Engineer: The target is a tetratricopeptide repeat protein from Acaryochloridaceae.

Target sequence: MTEKAILDLLYQQGLELTQAGHYQEALERFRQLTSLNQDDSSGWNGQGTTLAALGNLEEALTAFDHVIRLSPTDRCAWNNRGCVLRGLKRYQEAIQSFDRAIELSPGYEAALENRQDVVDQMK

Starting binder sequence: MSDRELLDRLVAAMLRAKAKLKKHPGSPKIRKAYDEVSELLIKYAMAFHAGKVPEEYKRRATSLISIIKGL

A model of the two together, with the target as the first chain:
């Protein structure tokens, strides 16, 4: 109970700071969250999205890999990984990540569009 | 009171302040209390996890718990 309440507070503050555009502060909250519980996939997801917004794409990739390790069937985490890899210009790996998201959810429009965008960039 | 028992009470105080704020969303007094206990709870929890809670945090926790009980 106490641990969950603390983790929920950190997560909620991270979301509020993100919505306010205070990305460095949001990142601190999500890092505090995962330092208290490294198996909290929502904390790693918050780190990944915040790091990507800050342009720290290699760190964002690491954070989304933690989400996938904890939740390998999370289609959104696979799509997010693909977007970060696209930003890193690691296009074949991005396509592989989008393909995993599409395999998990064949009607996943965001992943389908993102995959096509990468294919177009490679041409 | 052990550092863990005070941590548990600080969590309870934060949850009480949160519930009060939901019922009275325009109250500056309740908002301030919620913000202060939330900030302290994070600092306290990080210090507790690191193995040593500063005495200042314990004094602030006792004070905020009392204030929030009176809301």
């Amino acid at each position: 109970m106490t641990e969950k309440a603390i983790l929920d507070l950190l997560y909620q503050q991270g979301l509020e700071l993100t919505q306010a555009g205070h990305y460095q502060e949001a990142l601190e909250r999500f890092r505090q969250l995962t330092s208290l519980n490294q198996d909290d996939s929502s904390g790693w997801n918050g780190q990944g999205t915040t790091l990507a917004a800050l342009g720290n794409l290699e760190e964002a990739l690491t954070a989304f890999d933690h989400v996938i390790r904890l939740s390998p069937t999370d289609r959104c985490a696979w799509n997010n990984r693909g977007c970060v890899l696209r930003g890193l210009k690691r296009y074949q790996e991005a396509i592989q990540s989008f393909d995993r998201a599409i395999e998990l959810s064949p009607g996943y429009e965001a992943a389908l569009e993102n995959r096509q965008d990468v294919v177009d960039q490679m041409k | 009171m052990s550092d863990r028992e005070l941590l548990d009470r600080l969590v309870a105080a934060m949850l009480r302040a949160k519930a009060k704020l939901k019922k009275h969303p325009g109250s500056p007094k309740i908002r301030k209390a919620y913000d202060e206990v939330s900030e302290l709870l994070i600092k306290y929890a990080m210090a507790f996890h690191a193995g040593k809670v500063p005495e200042e945090y314990k004094r602030r926790a006792t004070s905020l718990i009392s204030i929030i009980k009176g809301l």

Analyst: All structures and binding effects here are computed, not measured.

Engineer: With binder mutations L41->I and M46->L, is binding tightened or loosened?

Analyst: Loosened, by the look of the prediction. In helix 2, L41 rests against target I6 and L9, and M46 against target Q32 and L36. The variant has no reliable placement on the target. Both mutations keep hydrophobic character but alter branching, so shape may matter.

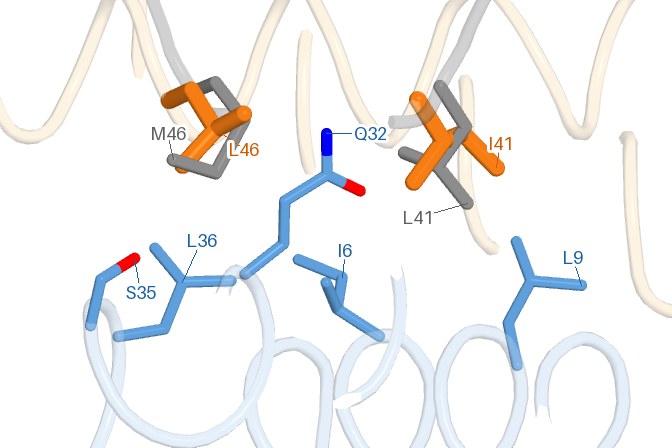
L41->I and M46->L near target I6, L9, Q32 and L36, with old side chains gray, new ones orange and target residues blue. Dashes in these pictures mark polar contacts in a single prediction; only those that persist from model to model count as bonds in the text.

Engineer: Predict the consequence of L7->I and I42->L for target engagement.

Analyst: Probably weaker engagement. L7 in helix 1 contacts target T2 and I6, while I42 in helix 2 contacts target L9 and L10. The modelled complex becomes uncertain, though the mutations only exchange isomers.

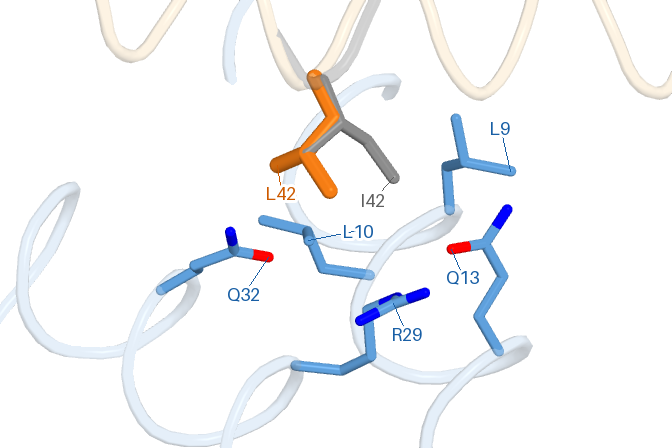
I42->L, overlaid on the earlier pose, near target L9 and L10.

Engineer: Does the binder bind better with L15->F, A45->G and H49->W?

Analyst: No, it is predicted to bind worse, with no dependable pose. L15 in helix 1 has no steady contact, but in helix 2, A45 meets target I6 and H49 meets target L36. Glycine removes a methyl group and can destabilize a helix, while tryptophan may crowd its site.

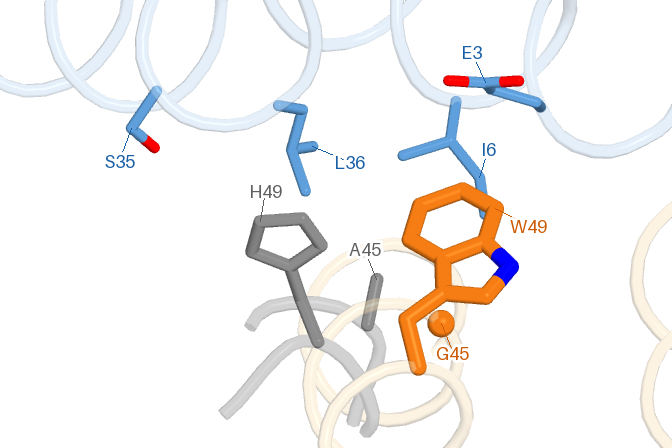
A45->G and H49->W near target I6, S35 and L36.

Engineer: Do S66->K and G70->A tighten or loosen binding?

Analyst: Seemingly neither, in the model. These helix 3 positions lack steady target contact before and after. Binder H49 gains a hydrogen bond to the backbone of target S35, without evident benefit, so the starting design remains the running best.

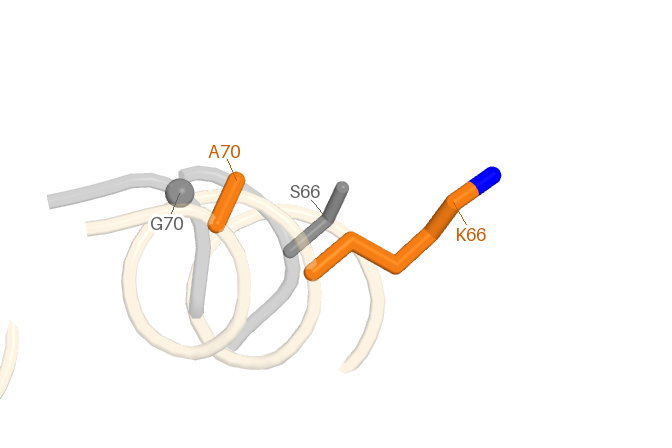
S66->K and G70->A, with no target residue close enough to draw.

Engineer: What do you predict for engagement with I42->S and A45->I?

Analyst: Probably weaker engagement, and the placement is unresolved. Serine would withdraw hydrophobic cover from target L9 and L10, while isoleucine adds bulk where alanine fits against target I6. Either could be responsible.

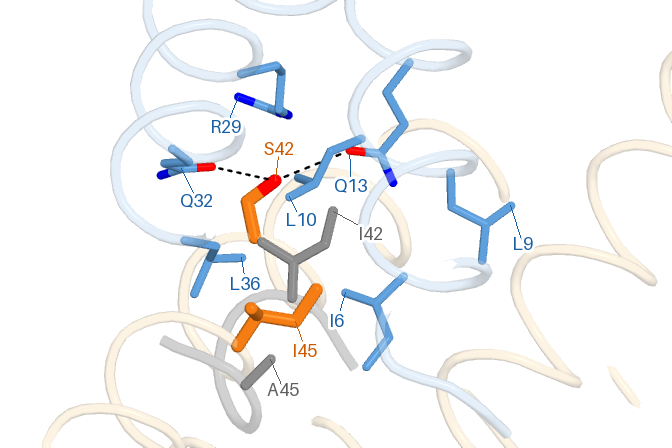
I42->S and A45->I near target I6, L9 and L10.

Engineer: Is binding better with L7->F and V11->L?

Analyst: No, worse in the prediction. Both original helix 1 residues lie against target T2 and I6, and the variant has no trustworthy pose. Enlarging two neighboring side chains may overfill that space.

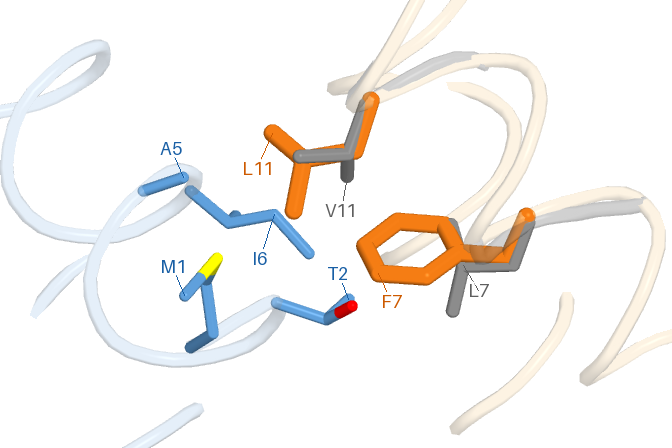
L7->F and V11->L, overlaid on the earlier pose, near target T2 and I6.

Engineer: With L7->N and S38->Y, is binding tightened or loosened?

Analyst: Loosened, as modelled, with no clear docking arrangement. Polar asparagine seems a poor partner for target I6, and tyrosine may be too large where S38 in helix 2 meets target L9.

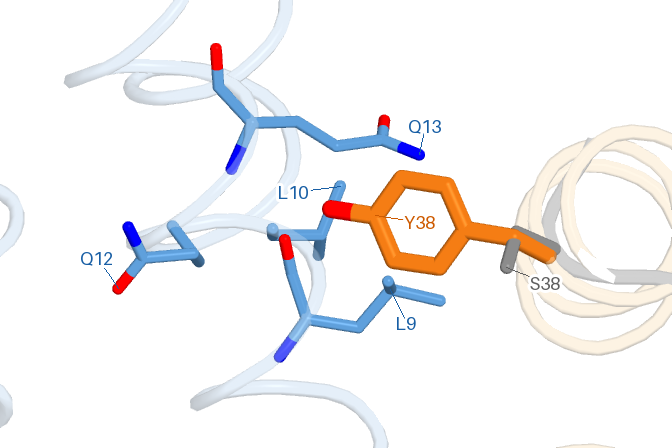
S38->Y, overlaid on the earlier pose, near target L9 and Q13.

Engineer: Predict how S27->D, F48->H and S66->E affect engagement.

Analyst: Probably stronger engagement, making this the running best. The positions lie in a loop, helix 2 and helix 3 respectively, and none steadily touches the target before or after. Binder H49 bonds to the target S35 backbone, but that also happened with S66->K and G70->A without benefit. The contacts leave the gain unexplained.

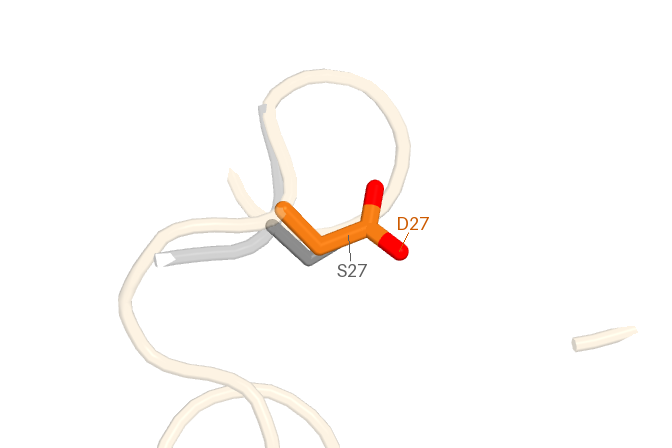
S27->D, with no target residue close enough to draw.

Engineer: Does the binder bind better with M14->Y and A50->K?

Analyst: Yes, far better in the prediction, and both mutations join the running best. M14 in helix 1 had come to only graze target A5, whereas Y14 packs against target L9. Its broad ring plausibly covers that leucine well. Position 50 in helix 2 makes no steady contact either way, although its contribution cannot be excluded.

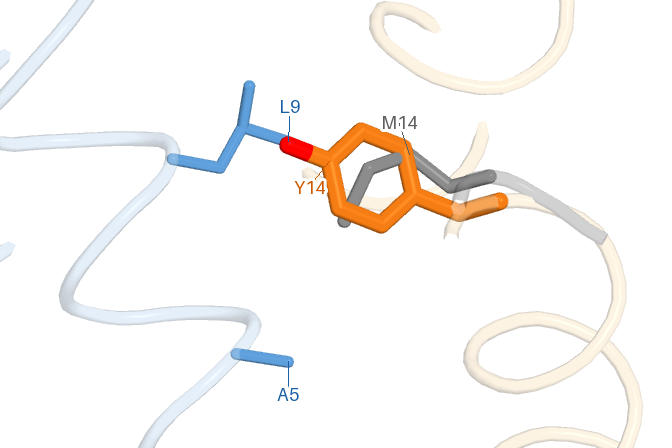
M14->Y near target A5 and L9.

Engineer: Do D8->G and M46->P tighten or loosen binding?

Analyst: They are predicted to loosen it greatly, leaving no credible pose. Glycine cannot supply the side-chain hydrogen bond from D8 in helix 1 to target T2. Proline may distort helix 2 where M46 reaches target Q32 and L36.

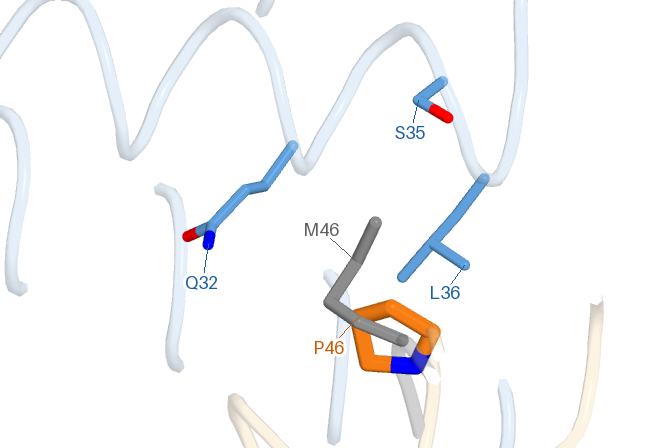
M46->P, overlaid on the earlier pose, near target Q32 and L36.

Engineer: What should H48->Y and R59->K do to engagement?

Analyst: Probably make it much weaker. Neither position, in helix 2 or helix 3, steadily contacts the target in either design, yet binder L7 loses its contact with target I6. An indirect shift is possible, but the cause is unclear.

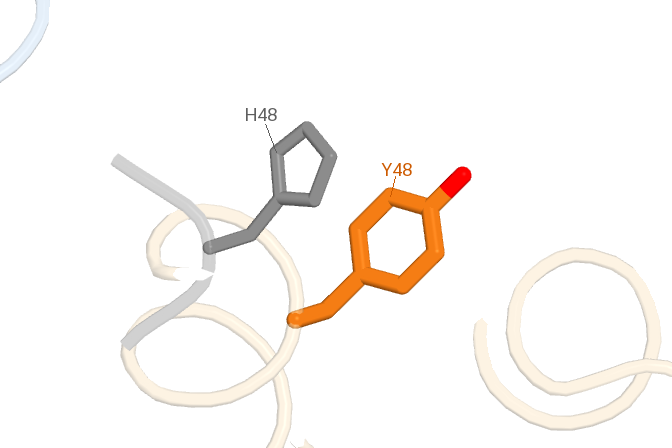
H48->Y, with no target residue close enough to draw.

Engineer: Is the target bound better with L7->V and D8->Y?

Analyst: No, the predicted binding is far worse. The shorter V7 loses target I6 and only brushes target T2. Y8 leans against that threonine but lacks the hydrogen bond D8 made. Both losses plausibly weaken helix 1's hold.

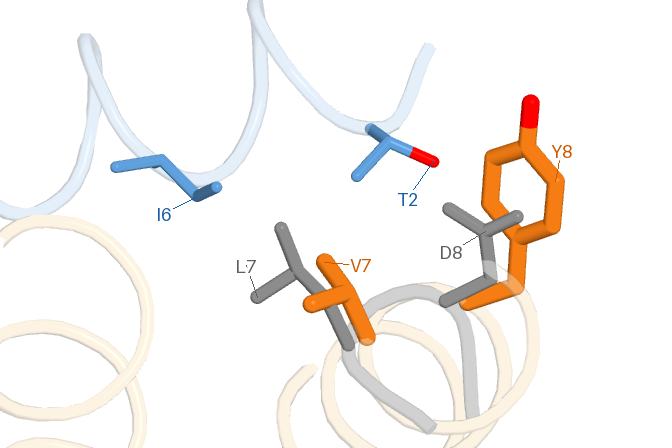
L7->V and D8->Y near target T2 and I6.

Engineer: With R4->K, Y14->N and M46->F, is binding tightened or loosened?

Analyst: Greatly loosened, by the look of the model, which finds no reliable pose. R4 in helix 1 forms a salt bridge with target E3, and lysine keeps the charge but changes the geometry. Asparagine removes the ring against target L9, and phenylalanine may fit target Q32 and L36 less readily than flexible methionine.

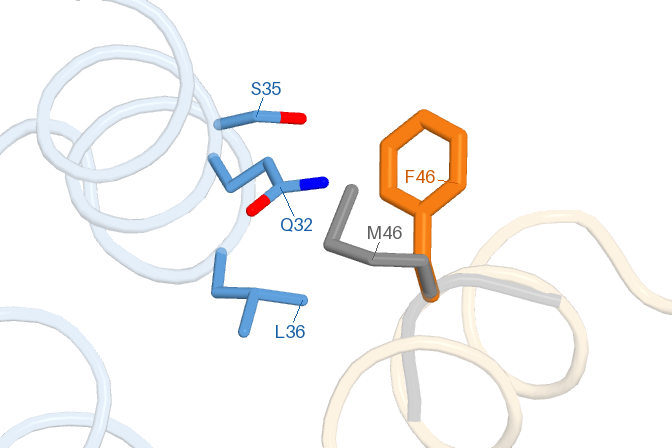
M46->F, overlaid on the earlier pose, near target Q32 and L36.

Engineer: Predict the consequence of A12->E and L64->F.

Analyst: Probably stronger engagement, so both enter the running best. Neither position 12 in helix 1 nor position 64 in helix 3 has steady target contact before or after, so the contacts offer no explanation.

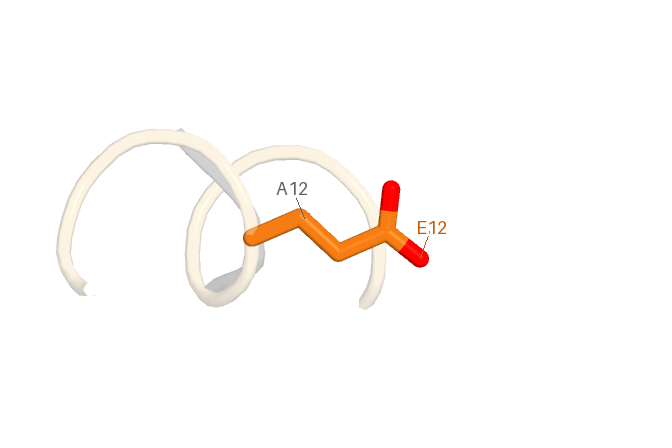
A12->E, with no target residue close enough to draw.

Engineer: Does binding improve with I42->W, M46->L and H49->S?

Analyst: No, it is expected to be far worse, and the placement is uncertain. Tryptophan may crowd target L9 and L10, and leucine has less reach toward target Q32 and L36. Serine gives up the histidine ring that packs against target L36 and bonds to the target S35 backbone.

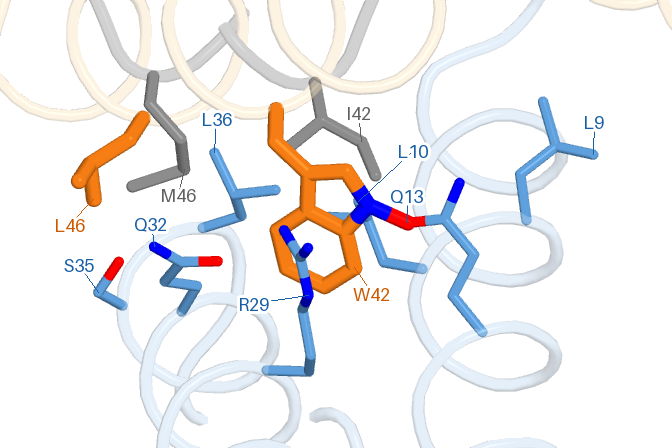
I42->W and M46->L near target L9, L10, Q32 and L36.

Engineer: Do E12->A and S63->E tighten or loosen binding?

Analyst: Seemingly neither, in the prediction, so the running best stands. Position 12 and position 63 in helix 3 still lack steady contacts. This hints that L64->F mattered more than A12->E, although S63->E could mask a loss.

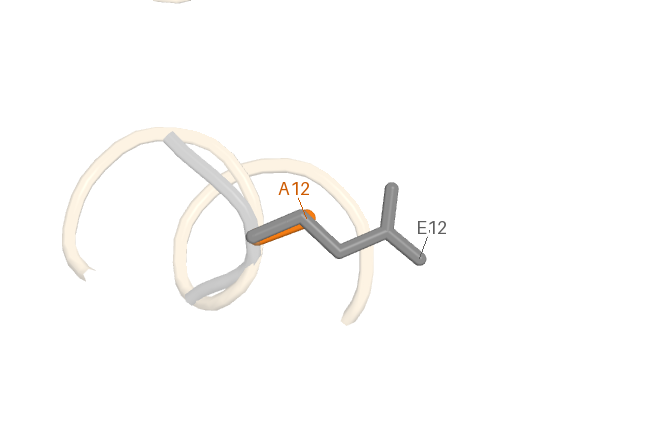
E12->A, with no target residue close enough to draw.

Engineer: Which design is best overall?

Analyst: The one carrying A12->E, M14->Y, S27->D, F48->H, A50->K, L64->F and S66->E. It has a confidently modelled interface and is predicted to bind far better than the start.

Final binder sequence: MSDRELLDRLVEAYLRAKAKLKKHPGDPKIRKAYDEVSELLIKYAMAHHKGKVPEEYKRRATSFIEIIKGL

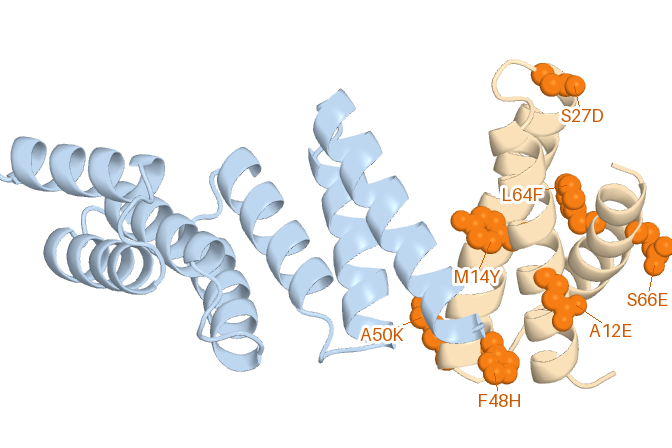
The final complex, with the target pale blue, the binder pale orange and side chains differing from the start as orange spheres.

Engineer: What does this target want from a binder?

Analyst: The predictions favor closely fitted hydrophobic cover over target I6, L9 and L10, supplied by binder L7, V11, L41 and I42, with small side chains at S38 and A45. They also favor the aromatic Y14 against target L9. Binder D8 provides a hydrogen bond to target T2, flexible M46 reaches target Q32 and L36, and H49 both covers target L36 and bonds to the target S35 backbone.

They disfavor added bulk at the small positions, polar replacements for hydrophobic contacts, and glycine or proline in the contacting helices. Even conservative interface swaps fare poorly, and positions without target contact can matter in either direction. Because every variant combines mutations, these preferences remain inferences.